Engineer: The target is the addiction module toxin RelE from unclassified Candidatus Micrarchaeota: MDSFEINFEPGWDKYFAKLDHPVQERILKKIMQLQSGIQSRHLKHGLSFFVEEIGGYRIAFKSDDTAKKRKVYFAGSHKDYEKWYKSQ

The starting nanobody, numbered sequentially along its chain, is: QLQLVESGGGLVQAGGSLRLSCTASGSSDNMGWFRQGPGKEREFVAVILGGGRITYYVDSVKGRFTISRDNAKNTLYLQMNSLKSEDTAVYYCAAGGFINPDAYRYWGKGTRVTVSS

In silico complex, binder last:
């Protein structure tokens, strides 16, 4: 069973750190799922980010399926995702 | 090259407490604790991310274990309370990853914790 290596872009946690601990835990569990399976993914805005949704929250990451590596660039509320994305 | 040295392991009765330390030769934003019990594979225990801003625990230790760090001393801690016999393991400090042990680049040699009933 192949699994993905998960890495984090420096600064990924700018918005994440402001979230309540229970919300942080929900999002981290979703990030854990990026290690173990193929999931339906939603490409956004032509910048080659995949976006996973969990309630009102978003995780943005890049995926190299050949190298089995994924890098998380953002995790936070949908509102903060829009701010983050516009600054990319 | 980052070097990690664990300490603080020992024998403790069930219900007791123990504090593990891990001194690092340099800084890493992400550090964690793993453990390997007799006849078992190495398992994730806890991670501290973003230089200390974010912590995450495996469900079996939540509410009992606390990960923390002192960035000025490059030292990672694991406070273990309400210990159970199932917590018996060699505990390893690791740096540079998340939850998957294969993603961690740097490992300590481990410190043994034995919880007697």
């Amino acid at each position: 069973m192949d699994s993905f290596e998960i890495n984090f872009e420096p600064g990924w946690d700018k918005y994440f750190a402001k979230l309540d601990h229970p919300v942080q835990e929900r999002i981290l569990k979703k990030i854990m799922q990026l290690q173990s399976g193929i999931q339906s993914r939603h490409l956004k805005h032509g910048l080659s980010f995949f976006v996973e949704e969990i309630g009102g929250y978003r995780i943005a990451f890049k995926s190299d399926d050949t190298a089995k590596k994924r890098k998380v660039y953002f995790a936070g509320s949908h509102k903060d995702y829009e701010k983050w994305y516009k600054s990319q | 090259q980052l070097q990690l040295v664990e300490s603080g392991g020992g024998l403790v009765q069930a219900g007791g407490s123990l504090r593990l330390s891990c001194t690092a030769s340099g800084s890493s934003d992400n550090m964690g604790w793993f453990r390997q019990g007799p006849g078992k594979e190495r398992e994730f225990v806890a991670v501290i991310l973003g230089g200390g801003r974010i912590t995450y625990y495996v469900d079996s230790v939540k509410g009992r274990f606390t990960i923390s760090r002192d960035n000025a001393k490059n030292t990672l801690y694991l406070q273990m309370n309400s210990l159970k016999s199932e917590d018996t393991a060699v505990y390893y400090c690791a740096a540079g990853g998340f939850i998957n042990p294969d993603a961690y680049r740097y490992w300590g040699k481990g410190t043994r914790v034995t919880v007697s009933s």

Analyst: All structures and binding outcomes here are computational predictions, and none has been measured.

Engineer: What happens when the binder takes Phe98 to Tyr, Ile99 to Val and Asn100 to Asp?

Analyst: The predicted effect is positive, and this becomes the running best. Tyr98 keeps the ring's contacts with target Ile6, Phe8, Leu28, Ile31 and Met32, and its hydroxyl adds a hydrogen bond to the Leu28 backbone. Val99 still meets target Met32, Asp100 loses a backbone hydrogen bond to target Gln35, and binder Leu49 gains contact with target Trp12. The hydroxyl plausibly helps, but no substitution is isolated.

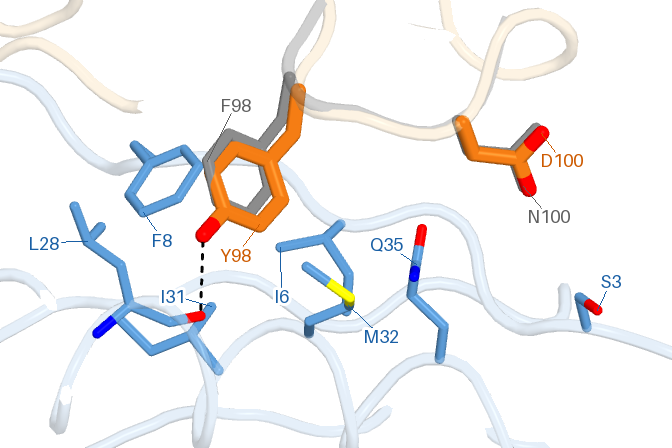
Phe98 to Tyr and Asn100 to Asp near target Phe8, Leu28 and Gln35, with old side chains gray, new ones orange and target residues blue. These views use one predicted model apiece and draw its polar contacts as dashes; the discussion ignores those that don't recur across predictions.

Engineer: On that design, what about Gly50 to Pro, Ile54 to Arg and Thr55 to Asn?

Analyst: They are predicted to be very harmful, so the running best stands. Ile54 lay against target Trp12 and Phe16, while the other two made only glancing contacts. The variant cannot be placed reliably. A charge beside those aromatic rings may be costly, as may proline's restriction of the backbone.

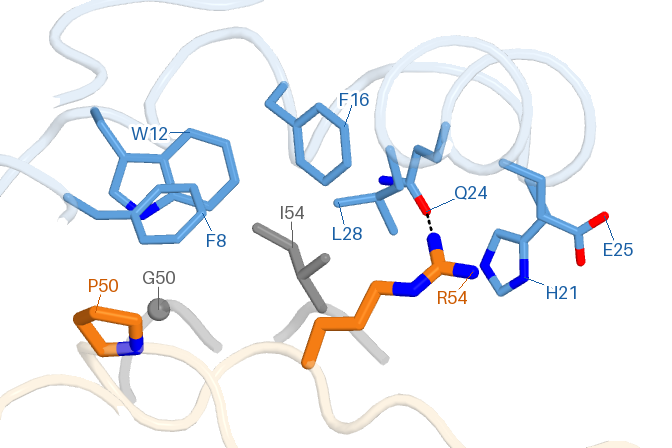
Ile54 to Arg and Gly50 to Pro, with target Trp12, Phe16 and Leu28.

Engineer: How does binder Ala103 to Thr fare alone?

Analyst: Its predicted effect is strongly negative, and it is dropped. Alanine's methyl group rested against target Glu5, and with threonine the binding arrangement becomes uncertain. A branched side chain may fit poorly in this particular design.

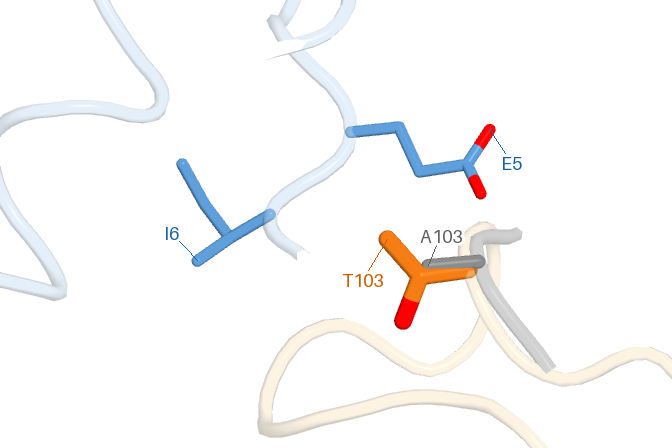
Ala103 to Thr laid onto the earlier pose, beside target Glu5 and Ile6.

Engineer: And Asp29 to Asn, Asn30 to Tyr and Gly96 to Ala in the binder?

Analyst: This set is predicted to be very harmful and is not kept. The original residues only brushed target Pro10, Phe8 and Asn7, respectively. No dependable complex emerges, so the cause is unclear, though there may be little room for added bulk along this target strand.

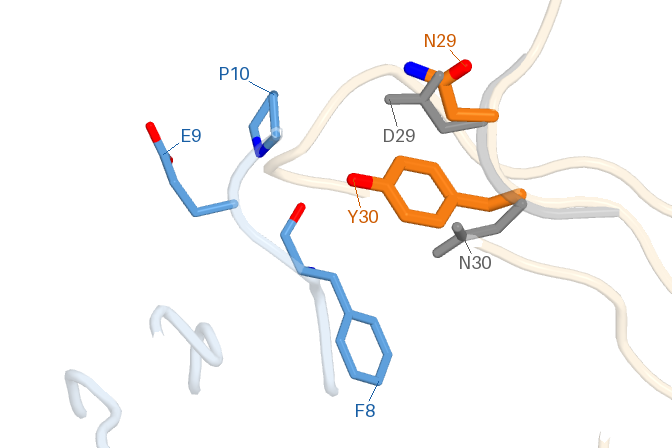
Asn30 to Tyr and Asp29 to Asn overlaid on the earlier pose, with target Phe8, Glu9 and Pro10.

Engineer: What comes of Asn30 to Gln, Tyr98 to Ser and Ala103 to Leu?

Analyst: A large negative effect is predicted, leaving the running best unchanged. Binder Tyr98 covered the hydrophobic patch between the target's strand and helix, Ala103 met target Glu5, and Asn30 grazed target Phe8. The new placement is unresolved. Serine is probably too small for that patch, but the other substitutions may contribute.

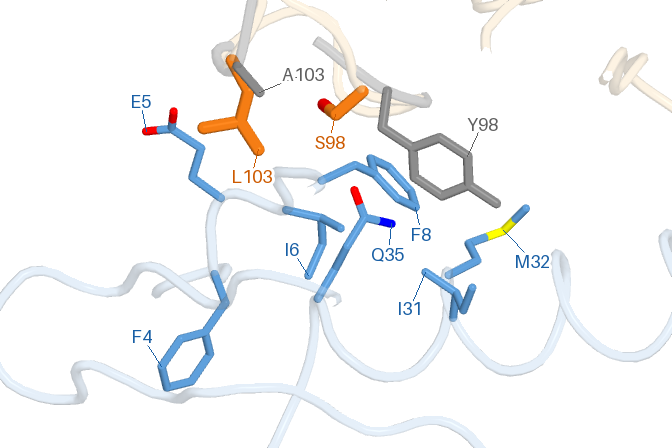
Tyr98 to Ser and Ala103 to Leu on the earlier pose, with target Glu5, Phe8 and Met32.

Engineer: Suppose the binder takes Gly50 to His and Asp100 to His.

Analyst: The pair is predicted to be very harmful and is discarded. Gly50 sat at the edge of target Trp12 and Asp13, and Asp100 near target Ser3 and Gln35. The histidines have no trustworthy modelled position. One possibility is that a ring at 50 crowds a loop that needs to approach closely.

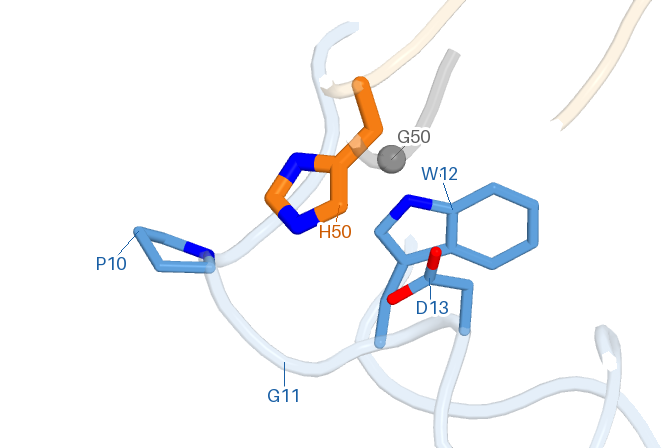
Gly50 to His, with target Gly11, Trp12 and Asp13.

Engineer: What does binder Ala103 to Lys do?

Analyst: The predicted effect is negative, so alanine stays. Its neighbour, target Glu5, could in principle pair with lysine, but the variant settles into no reliable arrangement. An opposite charge nearby does not guarantee a salt bridge.

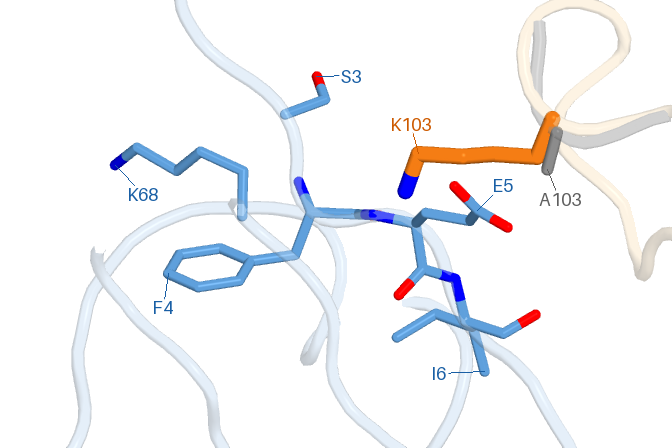
Ala103 to Lys laid onto the earlier pose, with target Glu5 and Lys68.

Engineer: How about binder Asp102 to Glu?

Analyst: It is predicted to be helpful and joins the running best. Aspartate had no consistent target contact, whereas glutamate, one carbon longer with the same charge, just reaches target Met1 and Ser3. Such faint contacts do not really explain the gain.

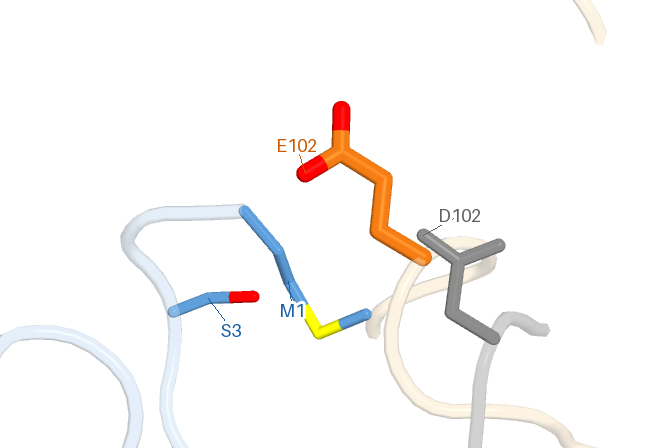
Asp102 to Glu, with target Met1 and Ser3.

Engineer: What follows from Ser28 to Ala, Ile54 to Val and Ala103 to Thr?

Analyst: The predicted effect is positive, and all three carry forward. Binder position 28 stays out of contact, and Val54 keeps isoleucine's contacts with target Trp12, Phe16 and Leu28. Ala103 had been skimming target Phe4 and Glu5, while Thr103 rests against Gln35. Binder Arg105 gains a salt bridge with target Glu5, and binder Asp100 loses a hydrogen bond to target Ser3. Threonine alone was very harmful in the earlier prediction, so its effect apparently depends on the surrounding sequence.

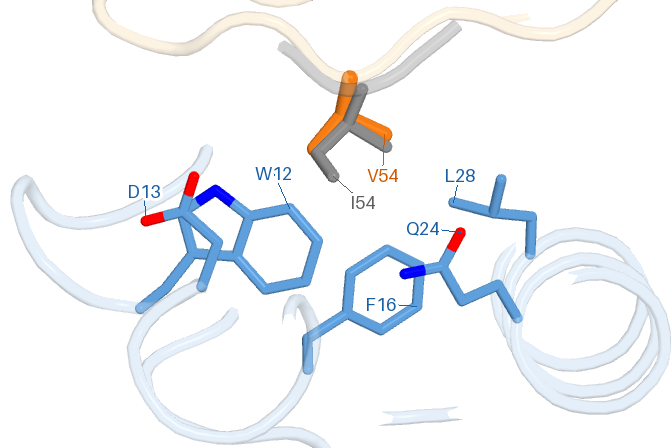
Ile54 to Val, with target Trp12, Phe16 and Leu28.

Engineer: And Gly52 to Asn with Tyr98 to Phe?

Analyst: Together they are predicted to be very harmful, and neither is kept. Binder position 52 has no stable contact either way. Phe98 stays on the hydrophobic patch but loses target Ile6 and the bond to the Leu28 backbone. Among other shifts, binder Val99 loses its backbone bond to target Gln35, and binder Arg105 nears the like-charged target Lys69. Either the missing hydroxyl or the loss of a flexible glycine could matter.

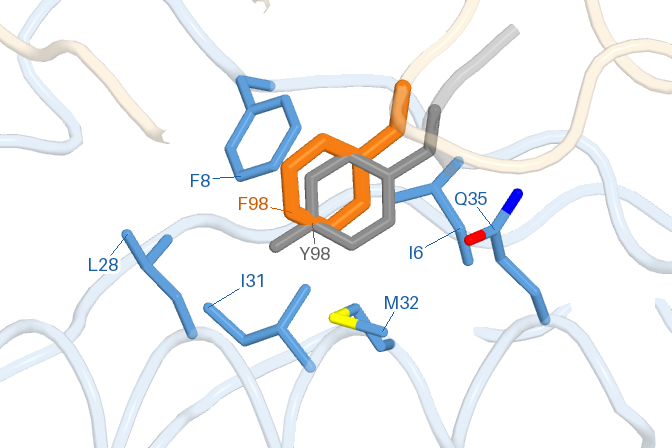
Tyr98 to Phe, with target Ile6, Phe8, Leu28 and Met32.

Engineer: What about Val99 to Gly and Thr103 to Ser?

Analyst: These are predicted to be helpful, giving a new running best. Both smaller residues loosen their contacts, 99 with target Met32 and 103 with target Gln35, and binder Val54 and Tyr56 lose some contact with the target helix. In exchange, binder Asp29 meets target Asn7 and hydrogen bonds to the Phe8 backbone, while binder Asn30 settles against Phe8. Trimming may let the nanobody sit closer to the strand.

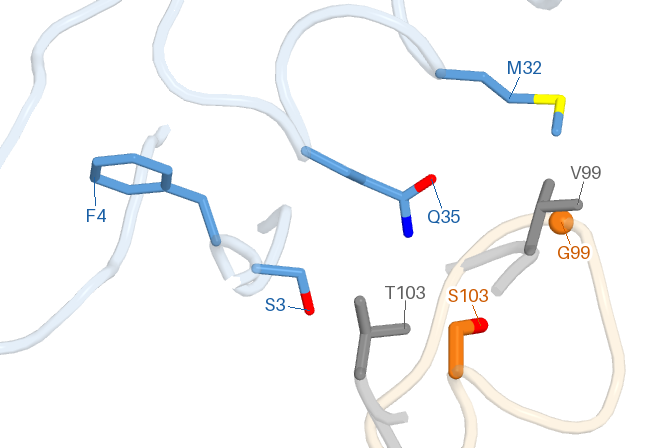
Thr103 to Ser and Val99 to Gly, with target Met32 and Gln35.

Engineer: How do Asn30 to Phe, Leu49 to Ala and Gly50 to Val compare with that?

Analyst: Their predicted effect is strongly negative, so the running best holds. Binder Asn30 bonded to the target's Ile6 backbone, Leu49 lay against target Phe8 and Trp12, and the Gly50 backbone bonded to Trp12. The variant has no convincing placement. Adding bulk at two close contacts while shortening a hydrophobic side chain may spoil the fit.

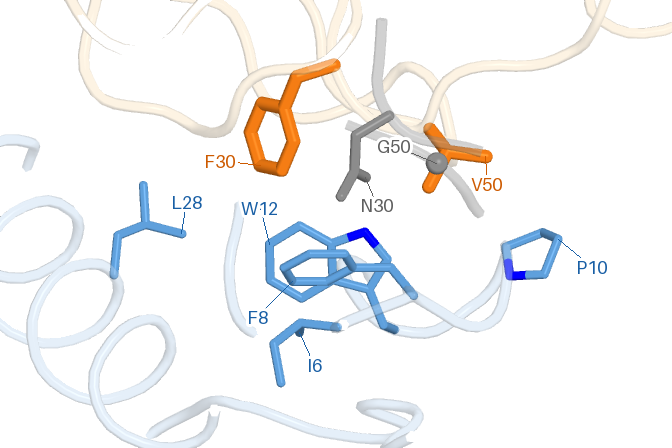
Gly50 to Val and Asn30 to Phe, with target Ile6, Phe8 and Trp12.

Engineer: What is the outcome for binder Gly96 to Asn?

Analyst: It is predicted to be very harmful, and glycine stays. Either residue only grazes target Glu5. Elsewhere, binder Asn30 and Gly51 lose hydrogen bonds to the backbones of target Ile6 and Gly11, although binder Arg53 gains a salt bridge with target Asp13. Glycine may matter here by letting the neighbouring loops sit properly.

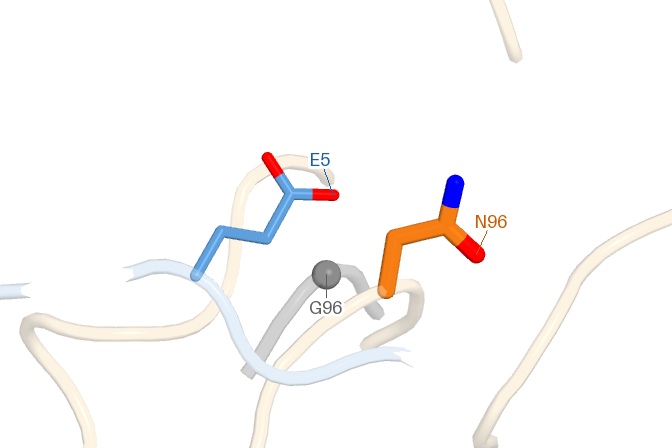
Gly96 to Asn, beside target Glu5.

Engineer: And Tyr98 to Phe with Asp100 to Asn?

Analyst: A negative effect is predicted, and the pair is set aside. Phe98 lies against target Leu28, Ile31 and Met32, but loses Ile6, Phe8 and the bond to the Leu28 backbone. Binder position 100 gives up only a faint contact with target Met32. That suggests the ring substitution matters more, without isolating it.

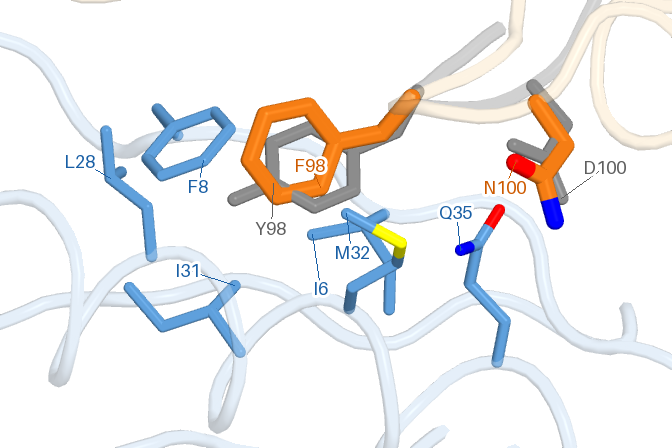
Tyr98 to Phe and Asp100 to Asn, with target Phe8, Leu28 and Met32.

Engineer: What if Tyr98 to Phe comes with Pro101 to Glu and Ser103 to Thr?

Analyst: That combination is predicted to be harmless, about level with the running best, which stays. Phe98 again loses target Ile6 and the Leu28 hydrogen bond, but keeps Phe8. Binder position 101 remains out of contact, and Thr103 meets target Gln35 more fully than serine did. The hydroxyl thus seems dispensable in some settings, perhaps because the other substitutions compensate.

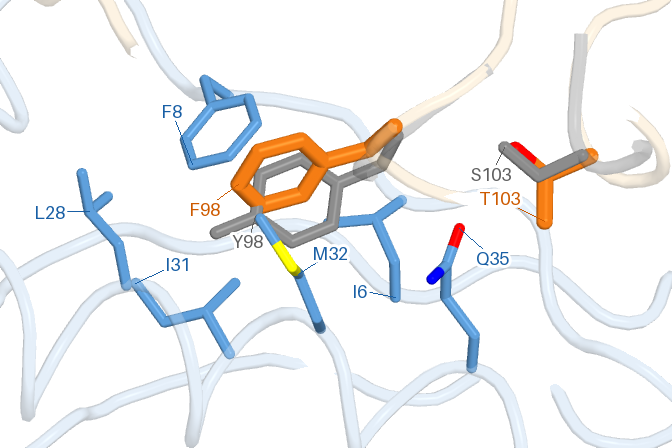
Tyr98 to Phe and Ser103 to Thr, with target Phe8, Leu28 and Gln35.

Engineer: How does binder Val54 to His turn out?

Analyst: The predicted effect is strongly negative, so valine remains. Histidine keeps target Trp12, Asp13 and Phe16, adding Ala17 and a hydrogen bond to Asp13. However, the nanobody shifts. Despite gains elsewhere, including a salt bridge from binder Arg53 to target Asp13, binder Asp29 and Asn30 lose contacts with target Asn7 and Phe8. Those strand contacts may be worth more than the new ones.

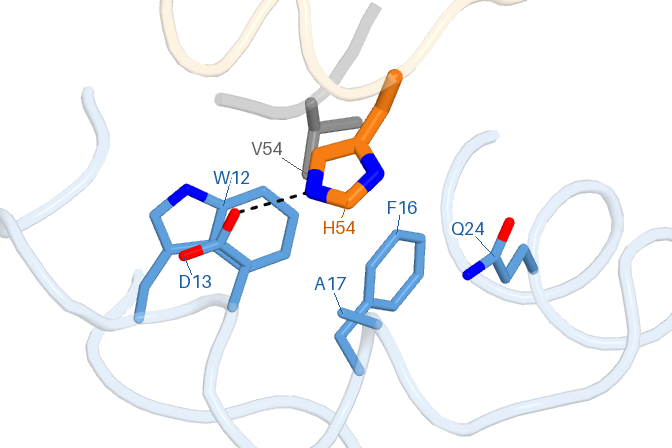
Val54 to His, with target Trp12, Asp13, Phe16 and Ala17.

Engineer: What about binder Tyr98 to His?

Analyst: It is predicted to be very harmful and is not adopted. Tyrosine spanned target Ile6, Phe8, Ile31 and Met32 and bonded to the Leu28 backbone. With histidine the complex is uncertain, perhaps because a smaller, more polar ring suits this hydrophobic patch poorly.

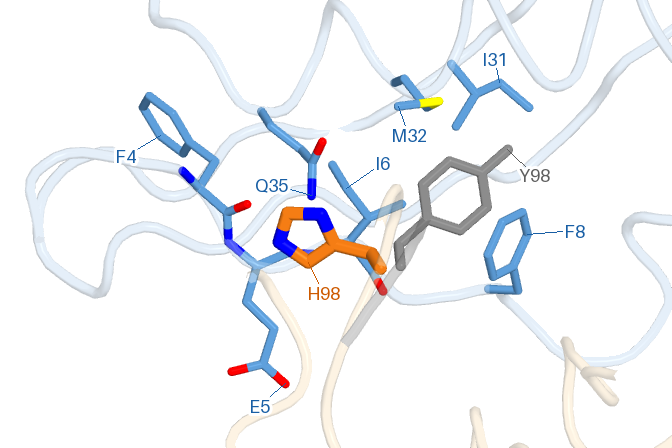
Tyr98 to His overlaid on the earlier pose, with target Ile6, Phe8, Ile31 and Met32.

Engineer: Which design is best overall?

Analyst: It carries Ser28 to Ala, Ile54 to Val, Phe98 to Tyr, Ile99 to Gly, Asn100 to Asp, Asp102 to Glu and Ala103 to Ser. Against the start, the predicted effect is strongly positive, and the interface is confidently modelled.

Its sequence is: QLQLVESGGGLVQAGGSLRLSCTASGSADNMGWFRQGPGKEREFVAVILGGGRVTYYVDSVKGRFTISRDNAKNTLYLQMNSLKSEDTAVYYCAAGGYGDPESYRYWGKGTRVTVSS

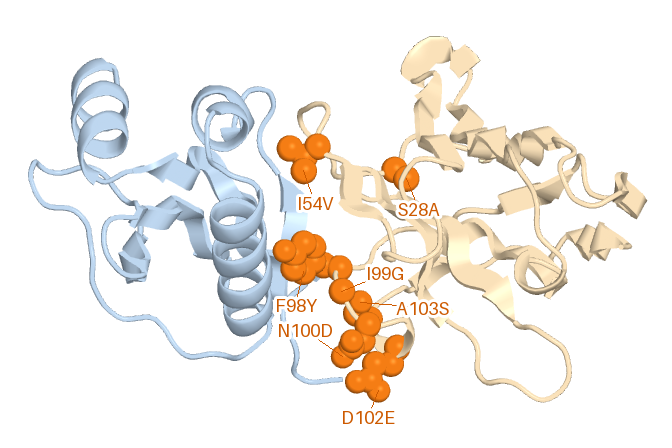
The final complex, with the target pale blue, the binder pale orange and side chains that differ from the start as orange spheres.

Engineer: What does this target want from a binder?

Analyst: The predictions favor a large aromatic residue at binder position 98, preferably tyrosine, covering target Ile6, Phe8, Ile31 and Met32 and bonding to the Leu28 backbone. They favor aliphatic residues at 49 and 54 around target Trp12, with binder Tyr56 against target Leu28. Short polar residues at 29 and 30 hydrogen bond to the target strand, and binder Arg105 pairs with target Glu5.

They also favor glycine at 96, and at 50 and 51, whose backbones bond to target Trp12 and Gly11, though 50 changes only alongside other positions and 51 is never varied. Small residues suit 99 and 103 as a pair. They disfavor histidine at 54 or 98, combinations that enlarge 30 or 50, and extra local contacts gained at the expense of hydrogen bonds to the target strand.